# Fitting a minibinder to a PqqD family protein

How do you grip a surface where oily side chains sit among charges and exposed backbone? A binder has to cover the hydrophobic patches without leaving polar groups buried and unpaired. That is the problem posed by this HPr-rel-A system PqqD family protein from Betaproteobacteria.

Target sequence: MRAYLRAPGVRFAQLGSAWVAFSPLSGETHLLNTESVALIETLDLQEPRTPEAAAQMLAADSGFSPEEMSELLRDAWSTLLQAGLIRACGSTACQPA

Starting binder: SEEEEEIRRLIRMAHEFVREWYRENGLEYEPTRVYVGLLPSSPRVRRRFAGFNERVARRSRRQ

Here is the predicted structure of the unmutated complex.
């Protein structure tokens, strides 16, 4: 089962209906929607979390069901990973299948 | 279009945010590359995350 960490050092600001995420380490900046920032911020810097656990935590805060949350975030995981805003645990699975 | 103009506005605001970060840290400004990610959020989603987003904004200001 895959697990993810929040990437360190990312700075966030809300820009009206959108958000900016700036990484001083990469020098790159990303415009993000609300749910993507919420996903990043529900992850920990040190303790990996699975998509299922993150969806449950976000559902509790938002009033979506965990199933609705998982669908809402379906594309966010790969996009945020490619952007370097979240990290796969050790670049390998943290928990074997 | 109106969506294109809003995105251009967001990109300008993002550059200003990054420029301010460099200034606050006493660093010589290095322009950032801005990527347009997963946009937009629906109004329903924005409403449901409003309290969470306020907490994120407060944490970011304290950093």
């Amino acid at each position: 089962m895959r697990a993810y960490l929040r990437a360190p050092g990312v700075r966030f600001a809300q820009l009206g209906s959108a958000w900016v995420a700036f990484s001083p380490l990469s020098g790159e900046t990303h415009l993000l929607n609300t749910e993507s920032v919420a996903l990043i911020e529900t992850l920990d810097l040190q303790e990996p979390r699975t998509p299922e656990a993150a969806a449950q935590m976000l559902a509790a805060d938002s009033g979506f069901s965990p199933e609705e949350m998982s669908e809402l975030l379906r594309d966010a995981w790969s996009t945020l990973l490619q952007a370097g805003l979240i990290r796969a645990c050790g670049s390998t699975a943290c928990q074997p299948a | 279009s109106e969506e294109e103009e809003e995105i251009r506005r967001l990109i300008r605001m993002a550059h200003e945010f990054v420029r301010e970060w460099y200034r606050e840290n006493g660093l010589e400004y290095e322009p950032t590359r801005v990527y347009v990610g997963l946009l937009p959020s629906s109004p329903r989603v924005r409403r449901r995350f409003a309290g969470f987003n306020e907490r994120v904004a407060r944490r970011s200001r304290r950093q």

The 63-residue binder lays its first helix across the target's sheet, pairs a short strand with the target's, and runs through a loop into a second helix that rests against the target's helices. All structures and binding changes here are computed, not measured. Each variant is compared with its parent, the best design so far, and mutations are always in the binder.

## Glutamate 3 to arginine

Does this charge reversal leave affinity intact? Yes, predicted affinity is about the same. Neither side chain makes steady contact with the target from this spot early in the first helix. The starting design remains the parent.

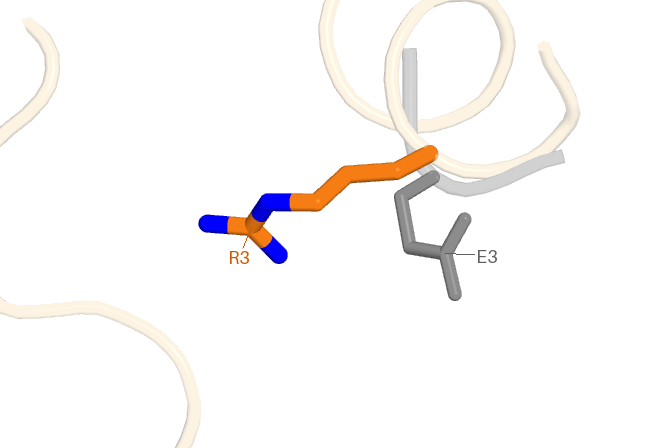
Glutamate 3 to arginine, with the old side chain gray and the new one orange; target residues, blue in these close-ups, are too distant to appear. The close-ups each come from a single predicted structure, whose polar contacts are dashed; only those that persist from model to model count as bonds in the text.

## Valine 18 to serine, valine 56 to isoleucine

Could this pair boost binding? No, predicted binding falls sharply. In the first helix, Val18 packs against target Phe22 and Thr29. Serine hydrogen-bonds to that threonine but leaves the phenylalanine, and binder Thr32 loses its contacts. Ile56, in the second helix, keeps valine's partners, so suspicion falls on position 18.

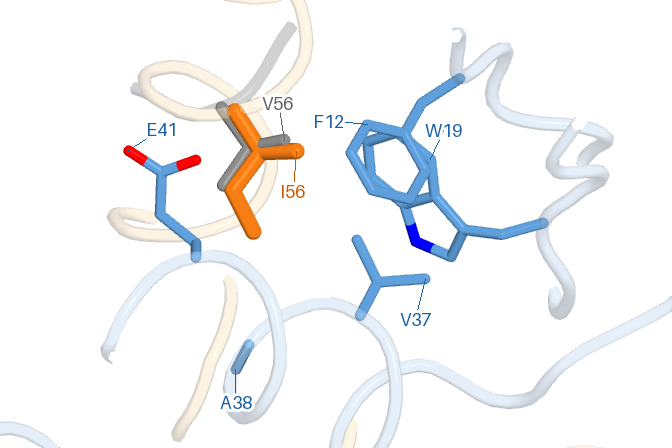
Valine 56 to isoleucine, beside target Trp19, Val37 and Glu41.

## Phenylalanine 17 to proline, valine 36 to leucine

Would I regret ordering this variant? Probably, since modelled binding is far worse. Phe17 covers target Arg11, Ala13 and Val20, whereas proline only grazes target Leu15. Proline also lacks the amide hydrogen a helix needs, making it the likelier cause. Loop position 36 merely brushes target Leu31 with either side chain.

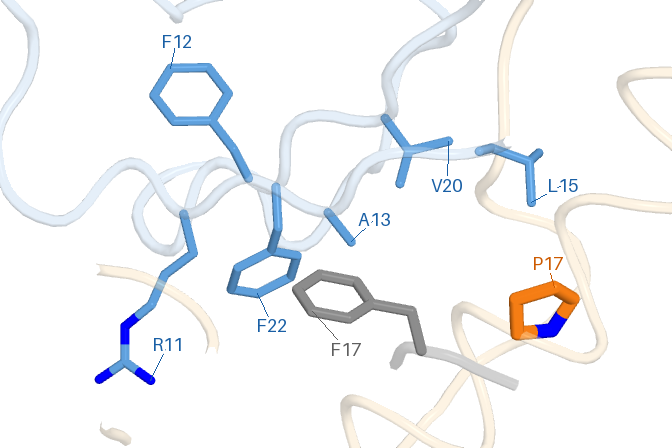
Phenylalanine 17 to proline, near target Arg11, Ala13, Leu15 and Val20.

## Tyrosine 22 to phenylalanine, valine 36 to methionine, leucine 38 to tyrosine

Do these mutations make a better binder? No, the prediction is a worse one. Binder position 22 still meets target Phe22, and Met36 now rests on target Leu31. Tyr38 adds packing and a hydrogen bond to target Ala76, but gives up leucine's backbone bonds to target Asn33. Neighboring Leu39 loses packing too, so the bulkier loop may sit less well.

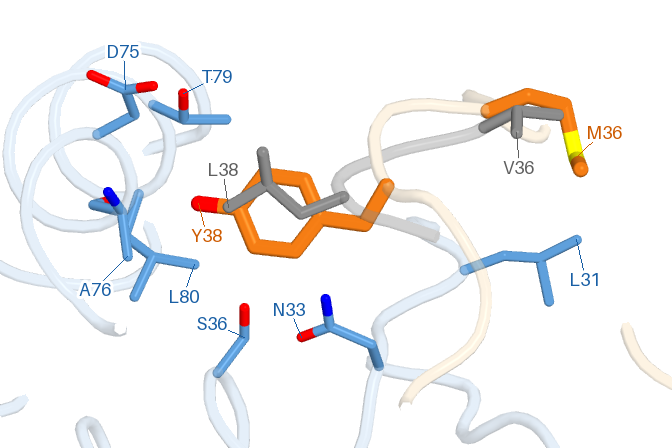
Leucine 38 to tyrosine and valine 36 to methionine, near target Leu31, Asn33, Ala76 and Thr79.

## Leucine 10 to tyrosine, leucine 39 to proline, proline 40 to phenylalanine

Does affinity survive this trio? Yes, computed affinity holds level. Tyr10 keeps leucine's partners and adds hydrogen bonds to target Ser17, while Phe40 reaches target Ala18. Pro39 exchanges packing for a backbone bond to target Asn33, and binder residues 37 and 38 lose their backbone bonds. Gains and losses may cancel, and the parent stays.

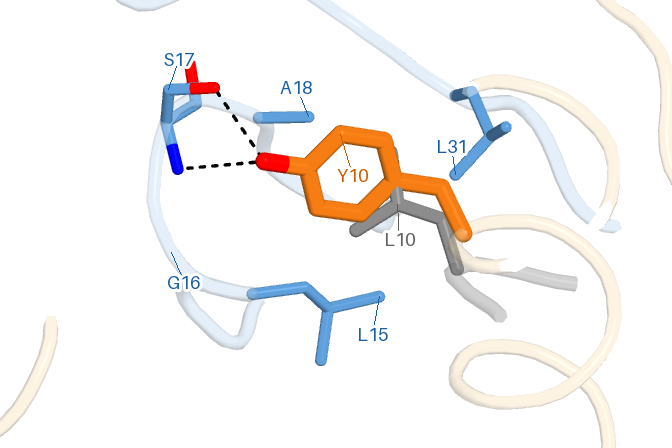
Leucine 10 to tyrosine, beside target Leu15, Ser17, Ala18 and Leu31.

## Phenylalanine 17 to glutamate, tryptophan 21 to tyrosine

Might these mutations strengthen binding? No, they are predicted to weaken it greatly. Tyr21 retains tryptophan's contacts with target Arg11, Phe22 and Pro24. Glu17 keeps only target Ala13 and forms no salt bridge with the nearby arginine. As with proline, losing the ring at 17 plausibly leaves a hydrophobic patch poorly covered.

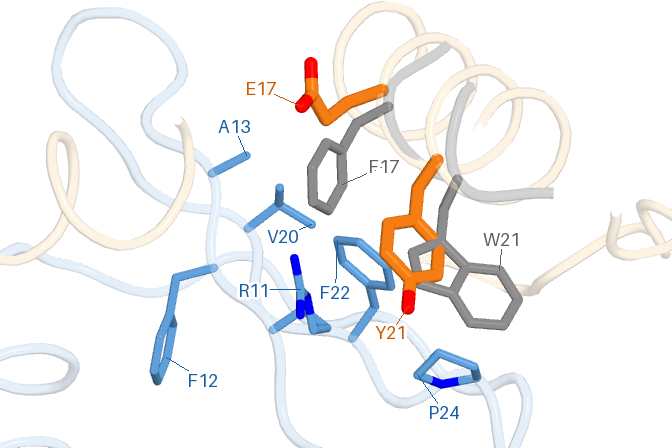
Phenylalanine 17 to glutamate and tryptophan 21 to tyrosine, over target Arg11, Ala13, Val20 and Phe22.

## Glutamate 30 to arginine, leucine 38 to glutamate, leucine 39 to proline

Is this an order I'd regret? No, predicted binding improves. Loop position 30 stays clear of the target. Glu38 leaves leucine's partners, target Ala76 and Thr79, to pack on target Leu32 and Asn33 and hydrogen-bond with Ser36 and the Asn33 backbone. Pro39 again trades packing for a backbone bond. The loop may suit this polar spot better, though no single mutation can take credit. This variant becomes the parent.

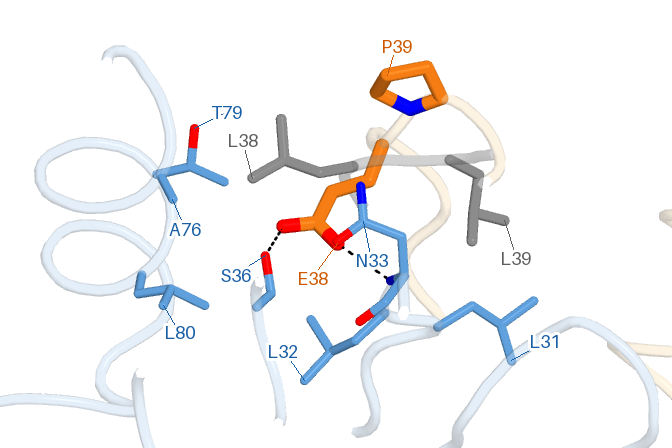
Leucine 38 to glutamate and leucine 39 to proline, by target Leu32, Asn33 and Ser36.

## Proline 39 to tyrosine, arginine 44 to tryptophan, alanine 57 to phenylalanine

Do three aromatic rings improve the binder? No, it is modelled as worse. Tyr39 gains contacts around target Ser17 and Ala18, and Phe57 spreads over target Trp19, Val37 and Glu41. But Trp44, in the second helix, loses arginine's salt bridge to target Glu68 and hardly meets target Phe64. That loss, or the shifted loop contacts, may outweigh the extra packing.

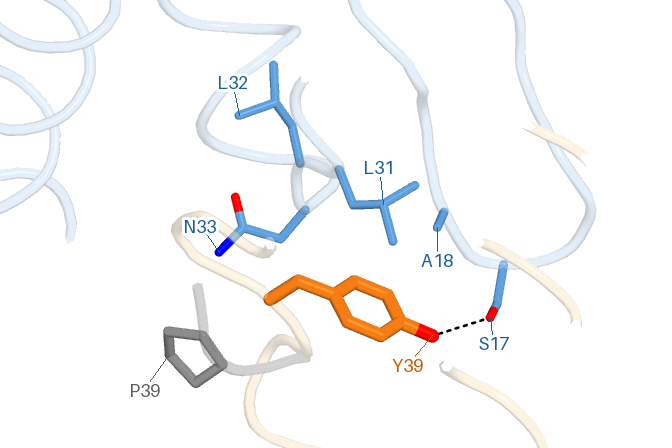
Proline 39 to tyrosine, beside target Ser17, Ala18, Leu32 and Asn33.

## Arginine 46 to glutamine

Is affinity preserved without this charge? Yes, the prediction hardly moves. Both side chains only skim target Ser17 and Thr34 from the second helix, so there seems little to lose. The parent is kept.

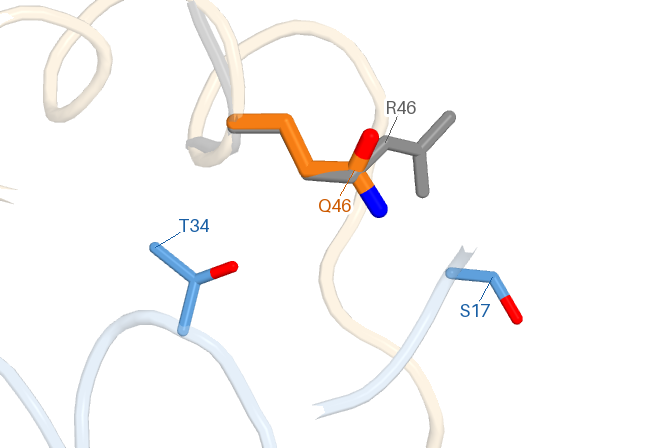
Arginine 46 to glutamine, near target Ser17 and Thr34.

## Alanine 57 to leucine

Could a larger side chain here tighten binding? No, binding likely stays level. Leucine packs on target Trp19, which alanine scarcely reaches, but binder Ser60 loses its hydrogen bond to the backbone of target Phe12. The trade looks even and is not carried forward.

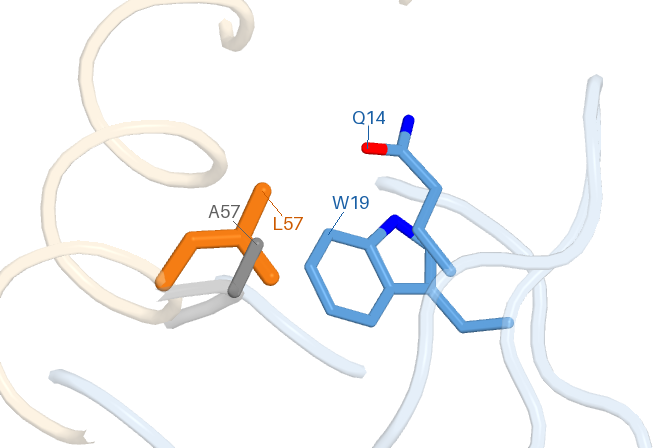
Alanine 57 to leucine, near target Gln14 and Trp19.

## Glutamine 63 to methionine

Would ordering this one be a mistake? Not really, as computed binding is unchanged. The terminal glutamine packs and hydrogen-bonds with target Arg11, while methionine just brushes it. A contact at a mobile chain end is probably worth little. The parent stands.

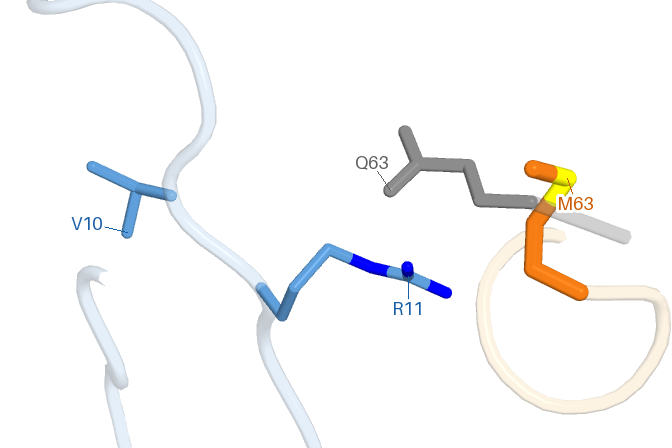
Glutamine 63 to methionine, near target Val10 and Arg11.

## Valine 34 to serine, serine 41 to aspartate

Is the binder better for this pair? No, it is predicted to be far worse, and no reliable bound arrangement emerges. In the parent, Val34 packs from the strand onto target Thr29 and Leu31, and loop residue Ser41 hydrogen-bonds to target Thr34 and Glu35. Serine would shrink the hydrophobic contact, and aspartate would face a like charge. Either could be responsible.

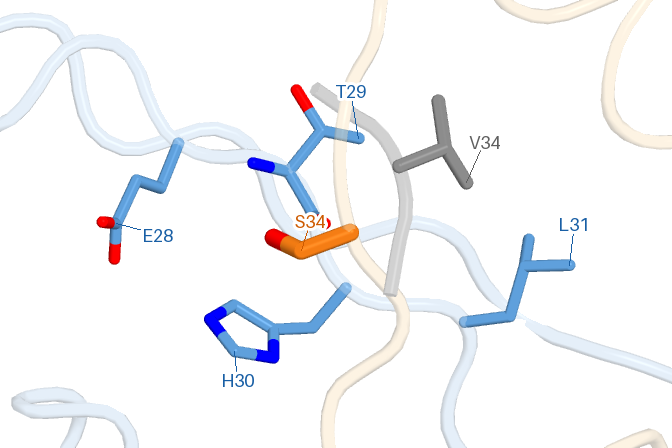
Valine 34 to serine, laid onto the parent's pose beside target Thr29 and Leu31.

## Phenylalanine 52 to valine, asparagine 53 to threonine

Do these second-helix mutations leave affinity intact? They actually raise predicted affinity. The parent's Phe52 makes only glancing contact, whereas valine settles against target Ala38, Glu41 and Asp61. Thr53 keeps asparagine's contact with target Trp19 and adds target Val37. Compact, branched side chains seem to fit this face, and the pair is carried forward together.

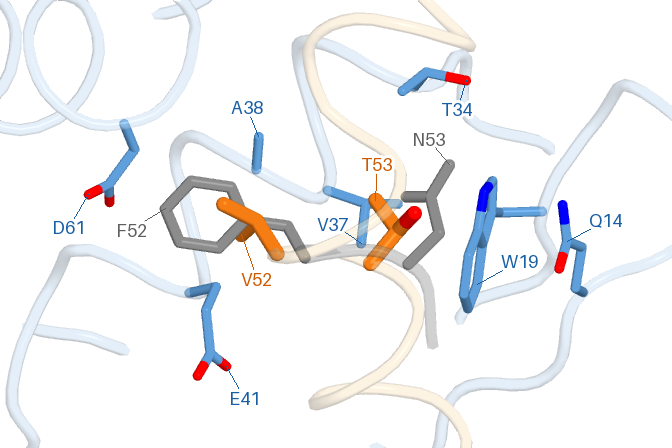
Phenylalanine 52 to valine and asparagine 53 to threonine, against target Trp19, Val37, Ala38 and Glu41.

## Glutamate 38 to methionine, glutamine 63 to glutamate

Could these mutations boost binding? No, it is expected to stay about the same. Met38 replaces glutamate's hydrogen bonds with packing that extends to target Thr79 and Leu80. Glu63 swaps packing on target Arg11 for a backbone bond. Position 38 apparently accepts polar or oily contacts, and the parent remains.

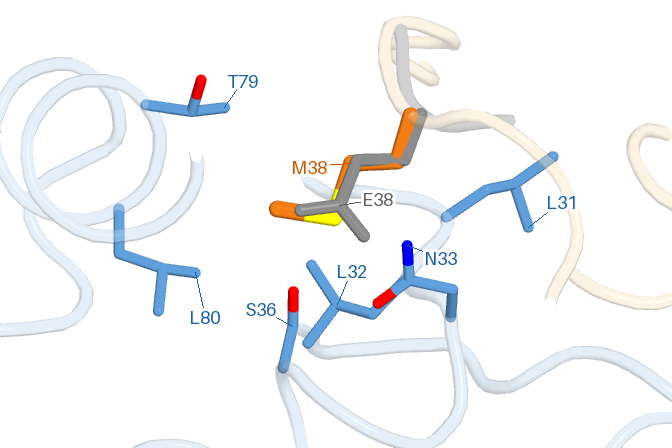
Glutamate 38 to methionine, among target Asn33, Ser36, Thr79 and Leu80.

## Valine 18 to alanine

Would I regret this trim? Probably, because predicted binding drops steeply. Alanine loses valine's hold on target Phe22 and scarcely reaches target Thr29, while binder Ala14, Trp21 and Thr32 also lose contacts. This lone mutation echoes the serine variant and suggests that valine's bulk seats the whole first helix.

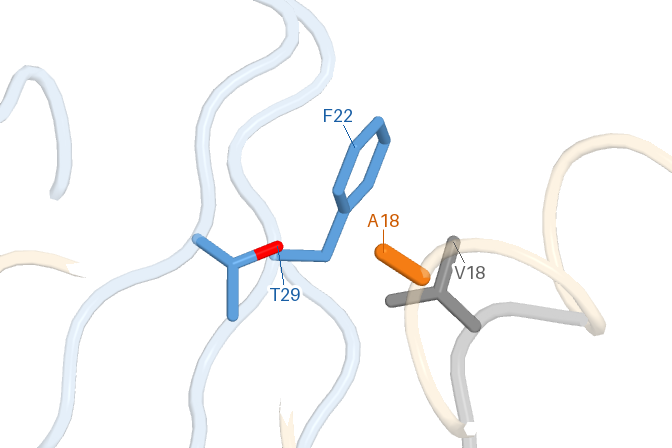
Valine 18 to alanine, facing target Phe22 and Thr29.

## Leucine 10 to alanine, alanine 14 to methionine, tryptophan 21 to serine

Does reshaping the first helix make a better binder? No, a far worse one in the model. Ala10 keeps target Leu15 but loses target Ala18, and Ser21 abandons tryptophan's contacts with target Arg11, Phe22 and Pro24. Met14 adds target Thr29 while keeping Val20. The missing tryptophan is a likely cause, though crowding by methionine cannot be excluded.

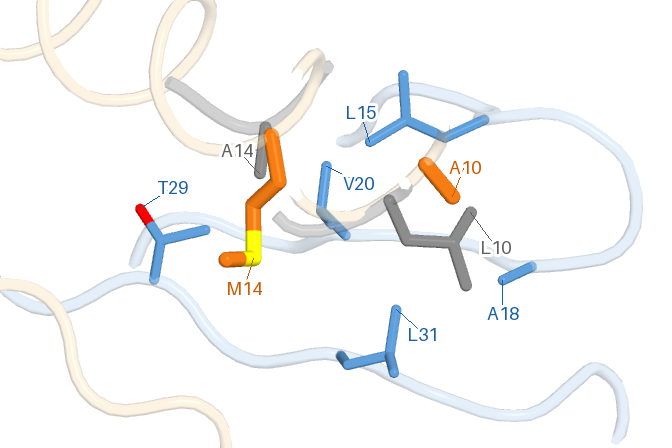
Alanine 14 to methionine and leucine 10 to alanine, near target Leu15, Ala18, Val20 and Thr29.

## Phenylalanine 49 to leucine

Does affinity withstand this swap? It does, and is even predicted to rise. Leucine keeps target Thr34, Glu35 and Ala38 but gives up Leu58, Ser62 and Met69. Meanwhile binder Val52 gains target Leu58, and Thr53 gains target Ala38. Removing the ring may let the second helix settle more snugly. This variant becomes the parent.

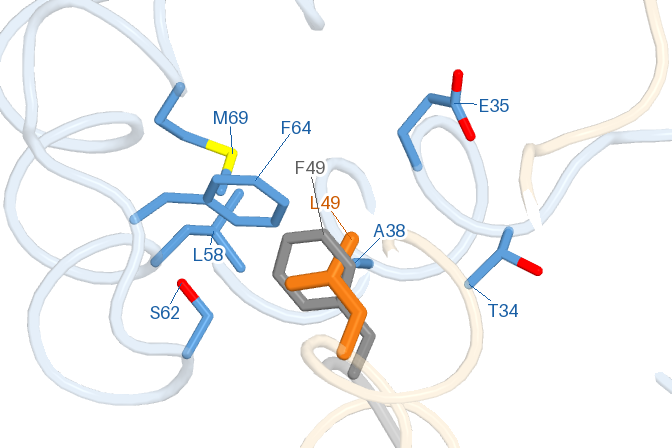
Phenylalanine 49 to leucine, among target Thr34, Glu35, Ala38, Leu58 and Met69.

## Arginine 33 to valine, glutamate 38 to aspartate

Might this pair improve binding? No, computed binding is much weaker. Val33 loses the backbone bond that pairs the binder's strand with target Thr29. Asp38 loses glutamate's hydrogen bonds and lies near the like-charged target Asp75. Methionine did without those bonds, so repulsion or disturbed strand pairing is the likelier explanation.

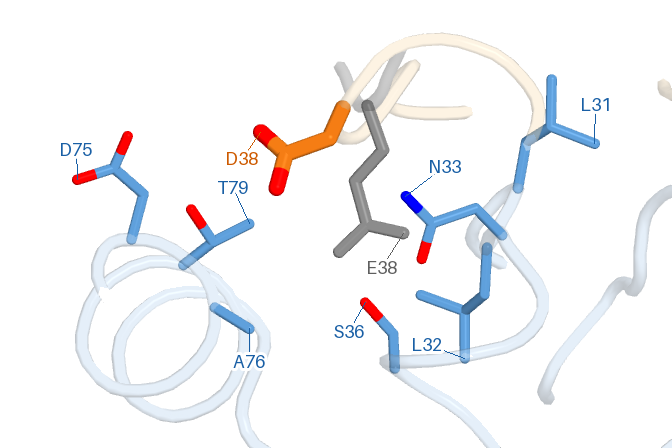
Glutamate 38 to aspartate, near target Asn33, Ser36 and Asp75.

## Glycine 37 to histidine, glutamate 38 to serine

Is this variant one to regret ordering? Not really, since predicted binding is similar. Where glycine has no steady contact, His37 hydrogen-bonds to target His30, packs on it and target Thr79, and pairs with the target Leu31 backbone. Ser38 retains only packing on target Asn33. One loop position may compensate for the other, and the parent is retained.

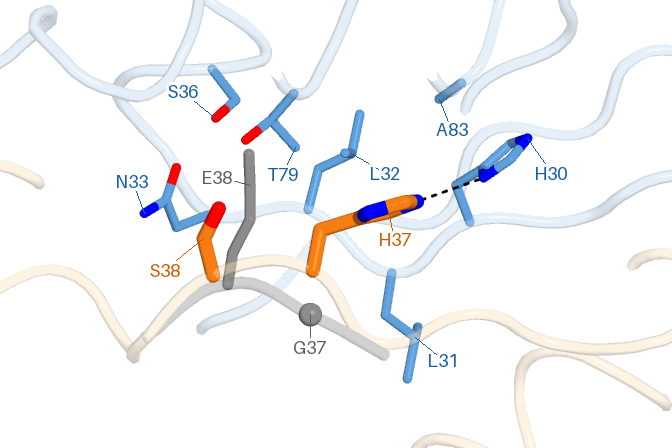
Glutamate 38 to serine and glycine 37 to histidine, near target His30, Leu31, Asn33 and Thr79.

## What this target wants

The best design is the variant that introduces Leu49, and it also carries Arg30, Glu38, Pro39, Val52 and Thr53. Its predicted binding is far better than the starting design's, with a confidently modelled interface.

Final binder: SEEEEEIRRLIRMAHEFVREWYRENGLEYRPTRVYVGEPPSSPRVRRRLAGVTERVARRSRRQ

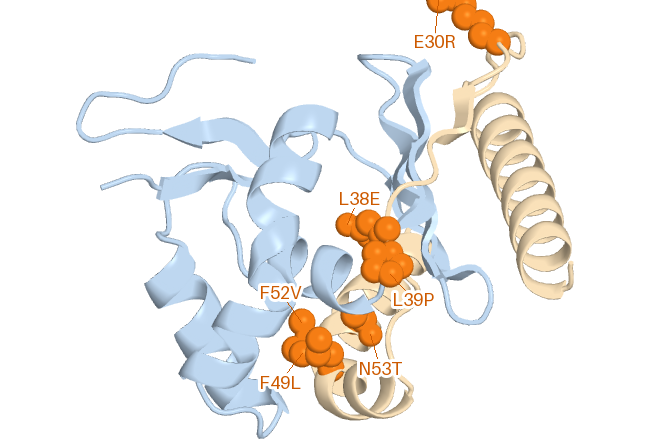
The final complex, with the target pale blue, the binder pale orange and side chains that differ from the start as orange spheres.

The predictions favor a well-filled hydrophobic face on the binder's first helix: aromatic rings at 17 and 21 and valine at 18, covering target Arg11, Val20 and Phe22. The evidence is cleanest for Val18, which is tested alone. They also favor keeping the backbone pairing of binder Arg33 and Tyr35 with target Thr29 and Leu31, along with hydrophobic Val34 and the small hydroxyl of Ser41.

In the loop, Glu38 with Pro39 fares well, though position 38 also accepts methionine, or serine beside His37. On the second helix, the models prefer moderate side chains, Leu49, Val52 and Thr53, around target Val37 and Ala38, with Arg55 and Arg59 forming salt bridges to target Glu41. Binder positions 3, 46 and 63 appear permissive.

The predictions argue against shrinking the first helix's anchors, putting proline within that helix, placing acids next to target Glu35 or Asp75, and adding aromatic bulk simply to make more contact.